User: A tryptophan sits just ahead of the two active-site cysteines in this thioredoxin from Bacillaceae. I want to understand what a nanobody (VHH) needs in order to fit the surface around it.

Target sequence: MSIVHVTTKKELSEHLKTKKMVLLNFWAEWCGPCKMLAGVLNQLSEEFNGKIKIIKVNVEKSPDIAAEFKVMGIPHSRLIIHNKSYEPIVGYVPFEQLKQMIGI

Starting nanobody: QWQLVESGGGLVQAGGSLRLSCTASGFTFRIDTMGWYRQTAGNEREWVAFINIGGTPSYADSVKGRFTISRDNAKNTVYLQMNSLKPEDTAVYYCATLAEIGGAIRLDRFYWGQGTPVTVSS

Predicted starting complex, target first:
Amino acid sequence: MSIVHVTTKKELSEHLKTKKMVLLNFWAEWCGPCKMLAGVLNQLSEEFNGKIKIIKVNVEKSPDIAAEFKVMGIPHSRLIIHNKSYEPIVGYVPFEQLKQMIGI
Amino acid sequence: QWQLVESGGGLVQAGGSLRLSCTASGFTFRIDTMGWYRQTAGNEREWVAFINIGGTPSYADSVKGRFTISRDNAKNTVYLQMNSLKPEDTAVYYCATLAEIGGAIRLDRFYWGQGTPVTVSS
Repeated sequence: MSIVHVTTKKELSEHLKTKKMVLLNFWAEWCGPCKMLAGVLNQLSEEFNGKIKIIKVNVEKSPDIAAEFKVMGIPHSRLIIHNKSYEPIVGYVPFEQLKQMIGI
Repeated sequence: QWQLVESGGGLVQAGGSLRLSCTASGFTFRIDTMGWYRQTAGNEREWVAFINIGGTPSYADSVKGRFTISRDNAKNTVYLQMNSLKPEDTAVYYCATLAEIGGAIRLDRFYWGQGTPVTVSS
């Protein structure tokens, strides 16, 4: 599967060693909009498995990672290509809109 | 002006139970998530439990199976049933609410109660 959950900064850095486009997503179990976006992310993973890697970070389990990326609201999603981070997408967006925003 | 009114704290023997409650009023926006943090002296606040407006709870690992969070949306009230209490649960418990703005839950905008102390004696 092209969706992975990371907890530590070391795990994150290992999973960022990819030539695929990465979508980094910050979430929490109690976050309703995060659950809606999770469905969109599952669909994205299924349709674009060879092109995109989705990394999920639970902000309750990994507050240090969330702080590093200055996450102030969830869901928070970032496109990362060759270790360059792009502007975050904050909040729920539907599938077709997310595809357009990340260029796939 | 908004208020968070907490109750239910106190002194209890280990193995005992307490029920905390917190009622929110005067907010000009929809409260999405309500719950509890706790703080011991000299430490940062630690998340305990949250429940969203749809009634989905989540818990810190240290309290799973012992604490139950619930909410009455008609009263804007959250409850924390704390069972099988341990001396390690001794802390000030803070009611917290989080807003949803623009389809996101804001992590930099917590609305806090004054805290209610809980002491669990051995």

Where do the two meet?

Advisor: Every structure and effect here is computed, and none rests on a binding measurement. Numbering runs sequentially along each chain, without an antibody scheme.

The tryptophan is target W30, and binder W47 in the framework, F50 in CDR2, and L98, I105 and L107 in CDR3 all rest against it. CDR3 also forms backbone hydrogen bonds, from G103 to target Y92, from I105 to target I74, and from L107 to target M72. Each step makes substitutions in the best nanobody so far, called the reference, and is compared with it.

User: Step 1 is F50I+L107M. Binder F50 lies against target W30, while L107 touches target W30, M72 and I74. What happens?

Advisor: Predicted binding is reduced, and the starting design remains the reference. The variant cannot be placed reliably on the target, so its contacts are unknown. Losing an aromatic ring or trading leucine for a more flexible methionine could loosen the packing, but the two effects cannot be separated.

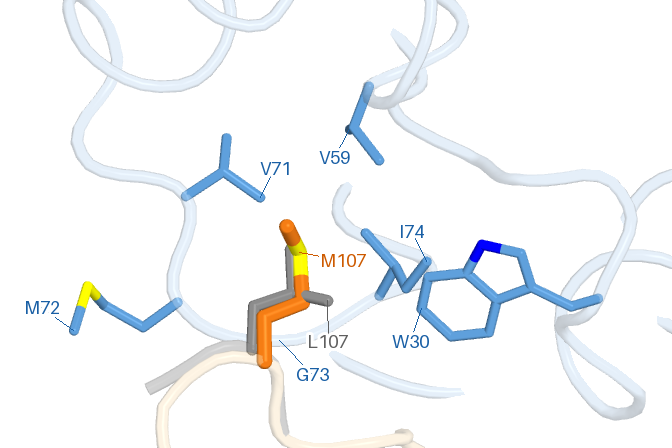
L107M is shown among target W30, M72, I74 and their neighbors, with the old side chain gray, the new one orange and target residues blue. Here and below, any dashes link polar atoms that lie close in one sampled model; some don't hold up in repeat predictions, and the text doesn't count them.

User: Step 2 is T33L+N52S. In CDR1, T33 only grazes target W30, and in CDR2, N52 has no lasting contact with the target.

Advisor: This pair is expected to enhance affinity greatly, and it becomes the reference. Binder L33 now packs against target W30, and binder D108 gains a backbone hydrogen bond with target M72. S52 still makes no stable contact. A longer, nonpolar leucine plausibly covers the indole ring better than threonine does, although neither substitution is tested alone.

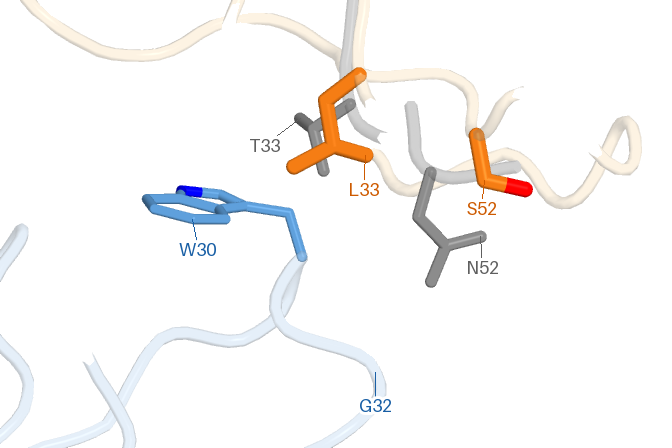
T33L+N52S is shown with target W30 and G32.

User: What about A99N in step 3? A99 is in CDR3 and does not consistently touch the target.

Advisor: Predicted binding is improved, so A99N is carried forward. The asparagine makes no consistent contact either, so the contacts do not explain the gain. An influence on the shape of the loop is one possibility.

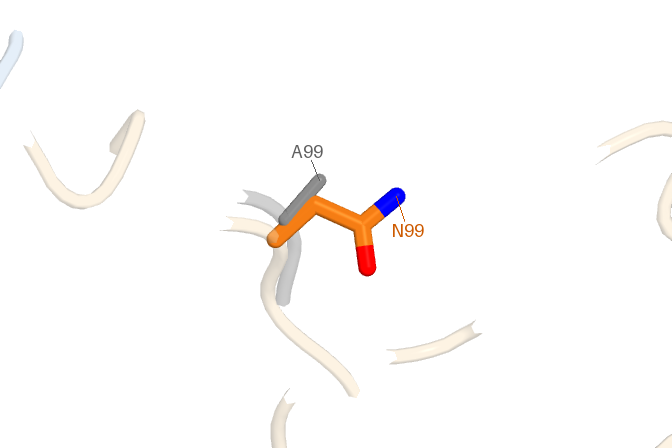
A99N is shown, with no target residue near enough to draw.

User: Step 4 changes its neighbor E100, which leans on target P33. How does E100A fare?

Advisor: It is computed to be unfavorable, and the reference keeps E100. Alanine loses the contact with target P33, probably because it is too short to reach the proline ring. A salt bridge appears elsewhere, between binder K64 and target E29, but evidently does not make up the difference.

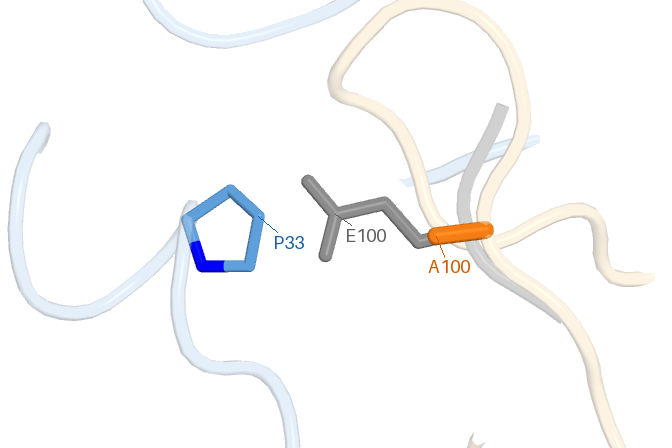
E100A is shown beside target P33.

User: Step 5, E100W, replaces the same glutamate with a large aromatic side chain. What is the result?

Advisor: Predicted binding is sharply reduced. The tryptophan does lie against target P33, so touching the proline is not enough. The ring may be too bulky here, or the glutamate's charge may contribute something beyond packing.

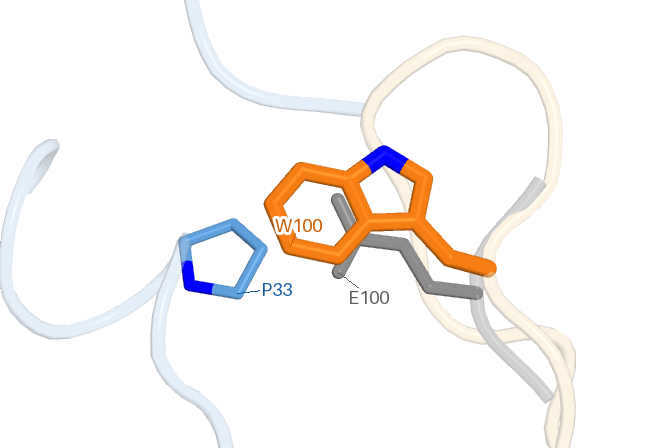
E100W is shown next to target P33.

User: Step 6 is G103S, at the CDR3 glycine whose backbone bonds to target Y92.

Advisor: This is expected to reduce affinity greatly, so G103 stays. No dependable binding arrangement emerges. Serine can form the same backbone bonds in principle, but glycine allows conformations and close approaches that other residues resist, and the loop may need that freedom.

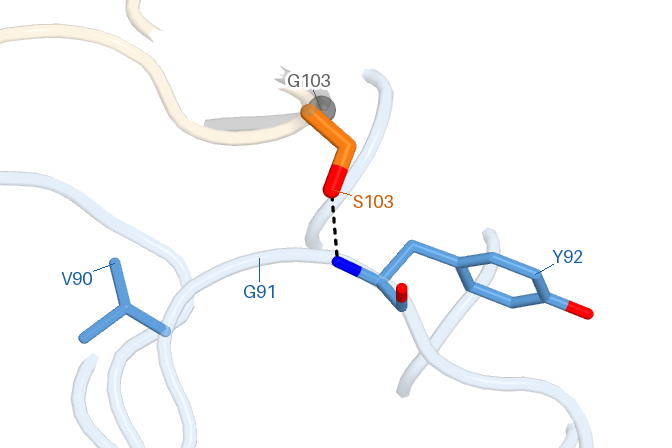
G103S is shown with target V90, G91 and Y92.

User: In step 7, E100K reverses the charge of the residue resting on target P33. What follows?

Advisor: The substitution is computed to be strongly unfavorable and is dropped. Lysine only brushes target P33. Binder I105 also loses that proline, binder G103 loses its bond to target Y92, and binder W47 comes away from target E60. These wider losses suggest that position 100 influences how the whole loop sits.

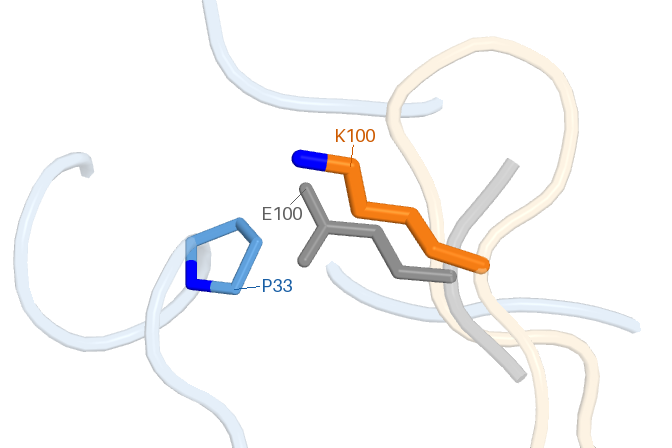
E100K is shown near target P33.

User: Step 8 is L33I+E100L. In the reference, binder L33 meets target W30 and binder E100 meets target P33.

Advisor: Predicted binding is much reduced, and neither is kept. Each new side chain makes only glancing contact with its partner, and binder I105 no longer packs against target C31 or P33. Both replacements are hydrophobic, which apparently is not sufficient, though the loss cannot be assigned to either one.

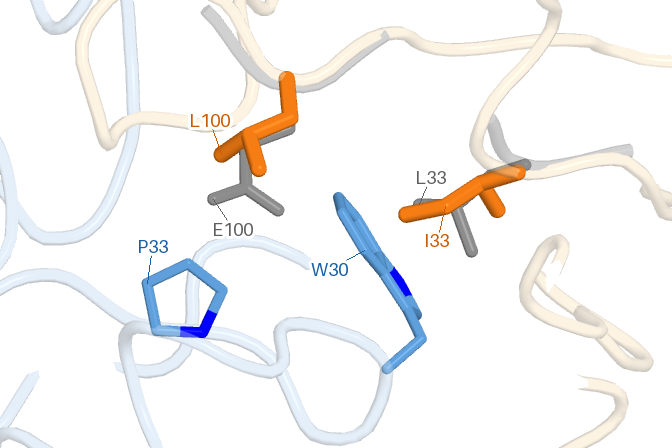
L33I+E100L is shown with target W30 and P33.

User: Step 9 is S58N+L107I. In this reference, S58 of CDR2 touches target W30, while L107 lies against target M72 and I74 and bonds to the M72 backbone. How does it compare?

Advisor: The pair is expected to reduce affinity by a large margin, so the reference stands. Binder I107 keeps the backbone bond and touches target W30, M72, G73 and I74, but N58 loses contact and the nanobody shifts. Binder L33 leaves target W30, binder Y37 moves from target E60 to W30, and binder E44 approaches the similarly charged target E29. A residue can thus look well packed while the overall arrangement suffers. Either substitution could cause the shift.

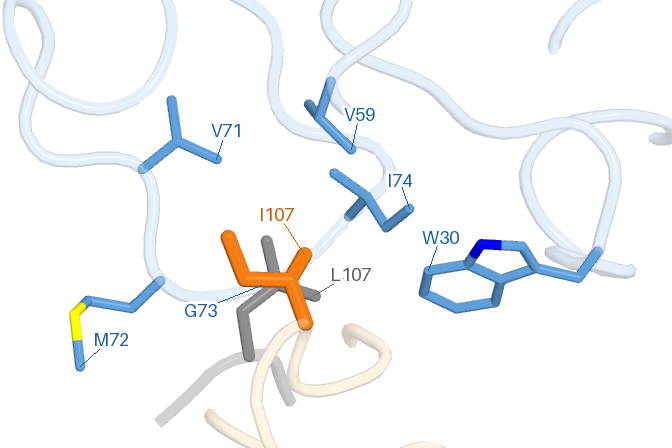
L107I is shown among target W30, M72, G73 and I74.

User: Step 10 is E100R, again at the glutamate beside target P33. What does arginine do?

Advisor: It is computed to be highly unfavorable, and the complex is too uncertain for its contacts to be read. E100 is retained. With small, aromatic and positive replacements all falling short, the likely preference is for glutamate's combination of reach and negative charge, although no salt bridge to the target supports that reading.

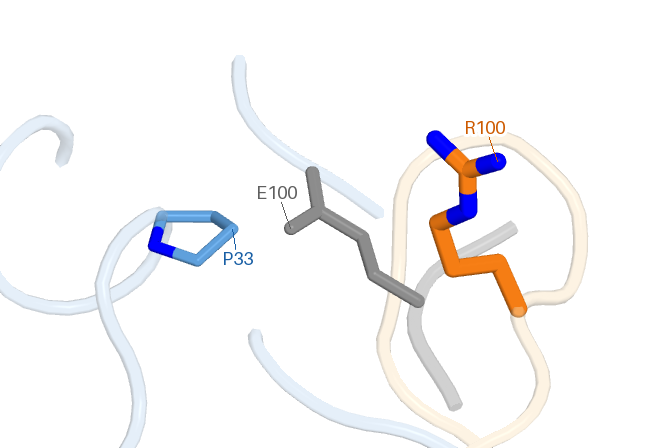
E100R is shown alongside target P33.

User: Step 11 is I105K. Binder I105 sits against target W30, C31 and P33, with its backbone bonded to target I74.

Advisor: Predicted binding is greatly reduced, and isoleucine stays. This variant has no trustworthy placement on the target. The tryptophan, cysteine and proline form a largely nonpolar patch, where a lysine would probably have to shed water without finding a partner for its charge.

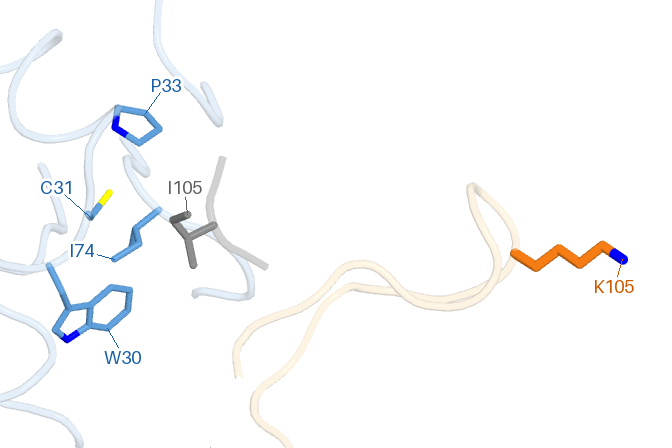
I105K is overlaid on the earlier design's pose, with target W30, C31, P33 and I74.

User: Step 12 is F110R. F110, late in CDR3, has no persistent contact with the target. What is predicted?

Advisor: The substitution is expected to enhance affinity, and it joins the reference. Binder R110 forms a salt bridge with target E60. Its long, positive side chain appears to reach an acidic group that phenylalanine has no way to pair with.

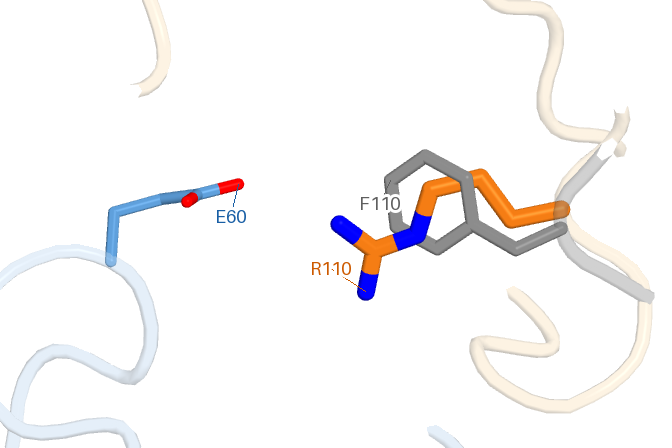
F110R is shown with target E60.

User: Step 13 is L33I+R110F, changing the leucine on target W30 and the arginine paired with target E60.

Advisor: Together they are computed to be strongly unfavorable, so L33 and R110 remain. The salt bridge disappears, while binder I33 still contacts target W30. Undoing step 12 presumably explains part of the loss. Since the drop is larger than that step's gain, isoleucine may also fit less well, perhaps because it branches closer to the backbone.

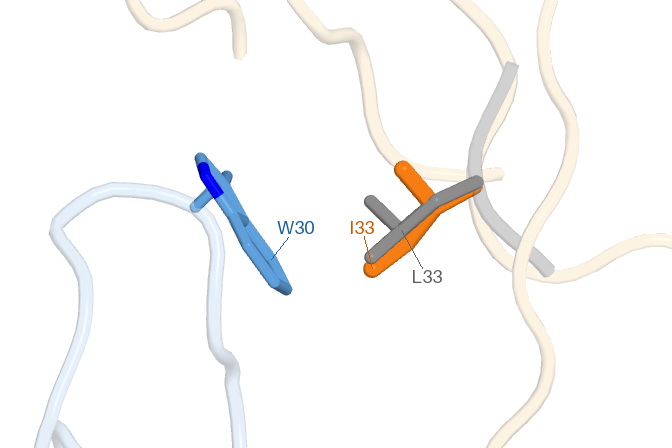
L33I is shown beside target W30.

User: Step 14, L98V, shortens a CDR3 side chain that rests on target W30. How does that turn out?

Advisor: Predicted binding is steeply reduced, and L98 is kept. Valine still touches target W30, so the contacts alone do not account for the result. The shorter side chain may fill the space beside the ring less completely.

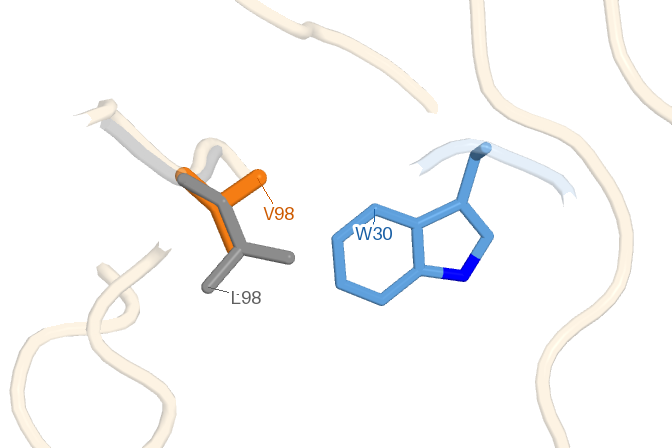
L98V is shown next to target W30.

User: Step 15, L98F, enlarges that same leucine next to target W30. What happens then?

Advisor: This too is expected to reduce affinity greatly, leaving the reference as it is. Phenylalanine keeps the contact with target W30, but binder Y37 loses its packing against target E60, and binder W47 its packing against target E29. Binder D61 also moves away from the like charge of target E29, without rescuing the design. With both smaller and larger residues disfavored, the space seems matched to leucine.

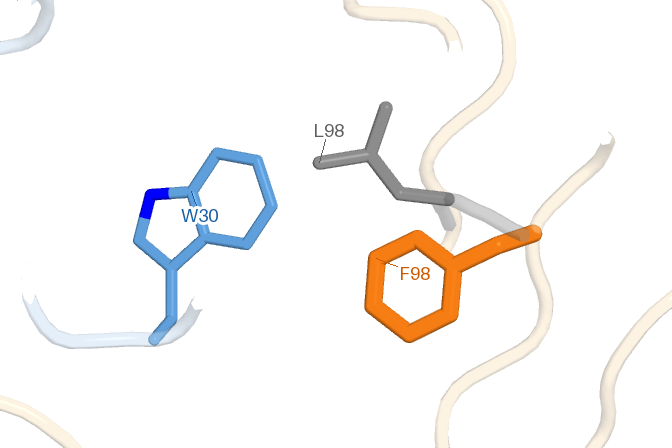
L98F is shown with target W30.

User: Step 16 is Y59N. Binder Y59, in CDR2, only skims target E29.

Advisor: Predicted binding is essentially unchanged, and the reference keeps Y59. Asparagine's contact with target E29 is just as faint, suggesting that neither side chain contributes much to the interface.

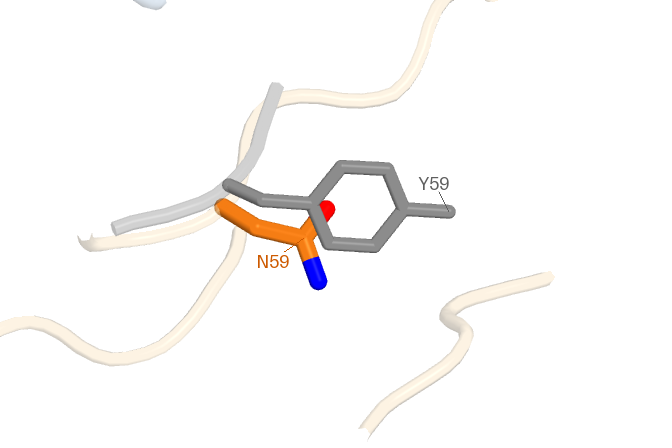
Y59N is shown, with no target residue close enough to appear.

User: Which design comes out best overall?

Advisor: It is the one carrying T33L+N52S+A99N+F110R. Its predicted binding is greatly improved over the start, and its interface is modelled with confidence.

Its sequence is: QWQLVESGGGLVQAGGSLRLSCTASGFTFRIDLMGWYRQTAGNEREWVAFISIGGTPSYADSVKGRFTISRDNAKNTVYLQMNSLKPEDTAVYYCATLNEIGGAIRLDRRYWGQGTPVTVSS

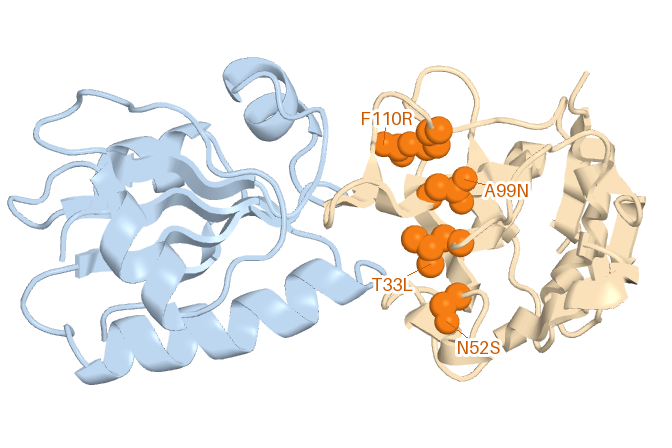
The whole final complex is shown with the target pale blue, the binder pale orange and the side chains that differ from the start as orange spheres.

User: What does this target want from a binder?

Advisor: The predictions favor a close-fitting, mostly hydrophobic enclosure for target W30, built from binder L33, W47, F50, S58, L98, I105 and L107. Shape seems to matter as much as hydrophobicity: leucine is preferred at binder position 98, and probably at 33 and 107, where the evidence comes only from paired substitutions.

Along CDR3, the favored design keeps backbone bonds to target M72, I74 and Y92, with glycine at 103, nonpolar isoleucine at 105, and glutamate at 100 beside target P33. Target E60 takes a salt bridge from binder R110 and a hydrogen bond from binder Y37. Asparagine is favored at binder position 99 for unclear reasons, and tolerated at 59.

On the binder, the predictions argue against resizing L98, giving G103 a side chain, putting lysine at 105, or replacing E100, especially with a bulky or positive residue.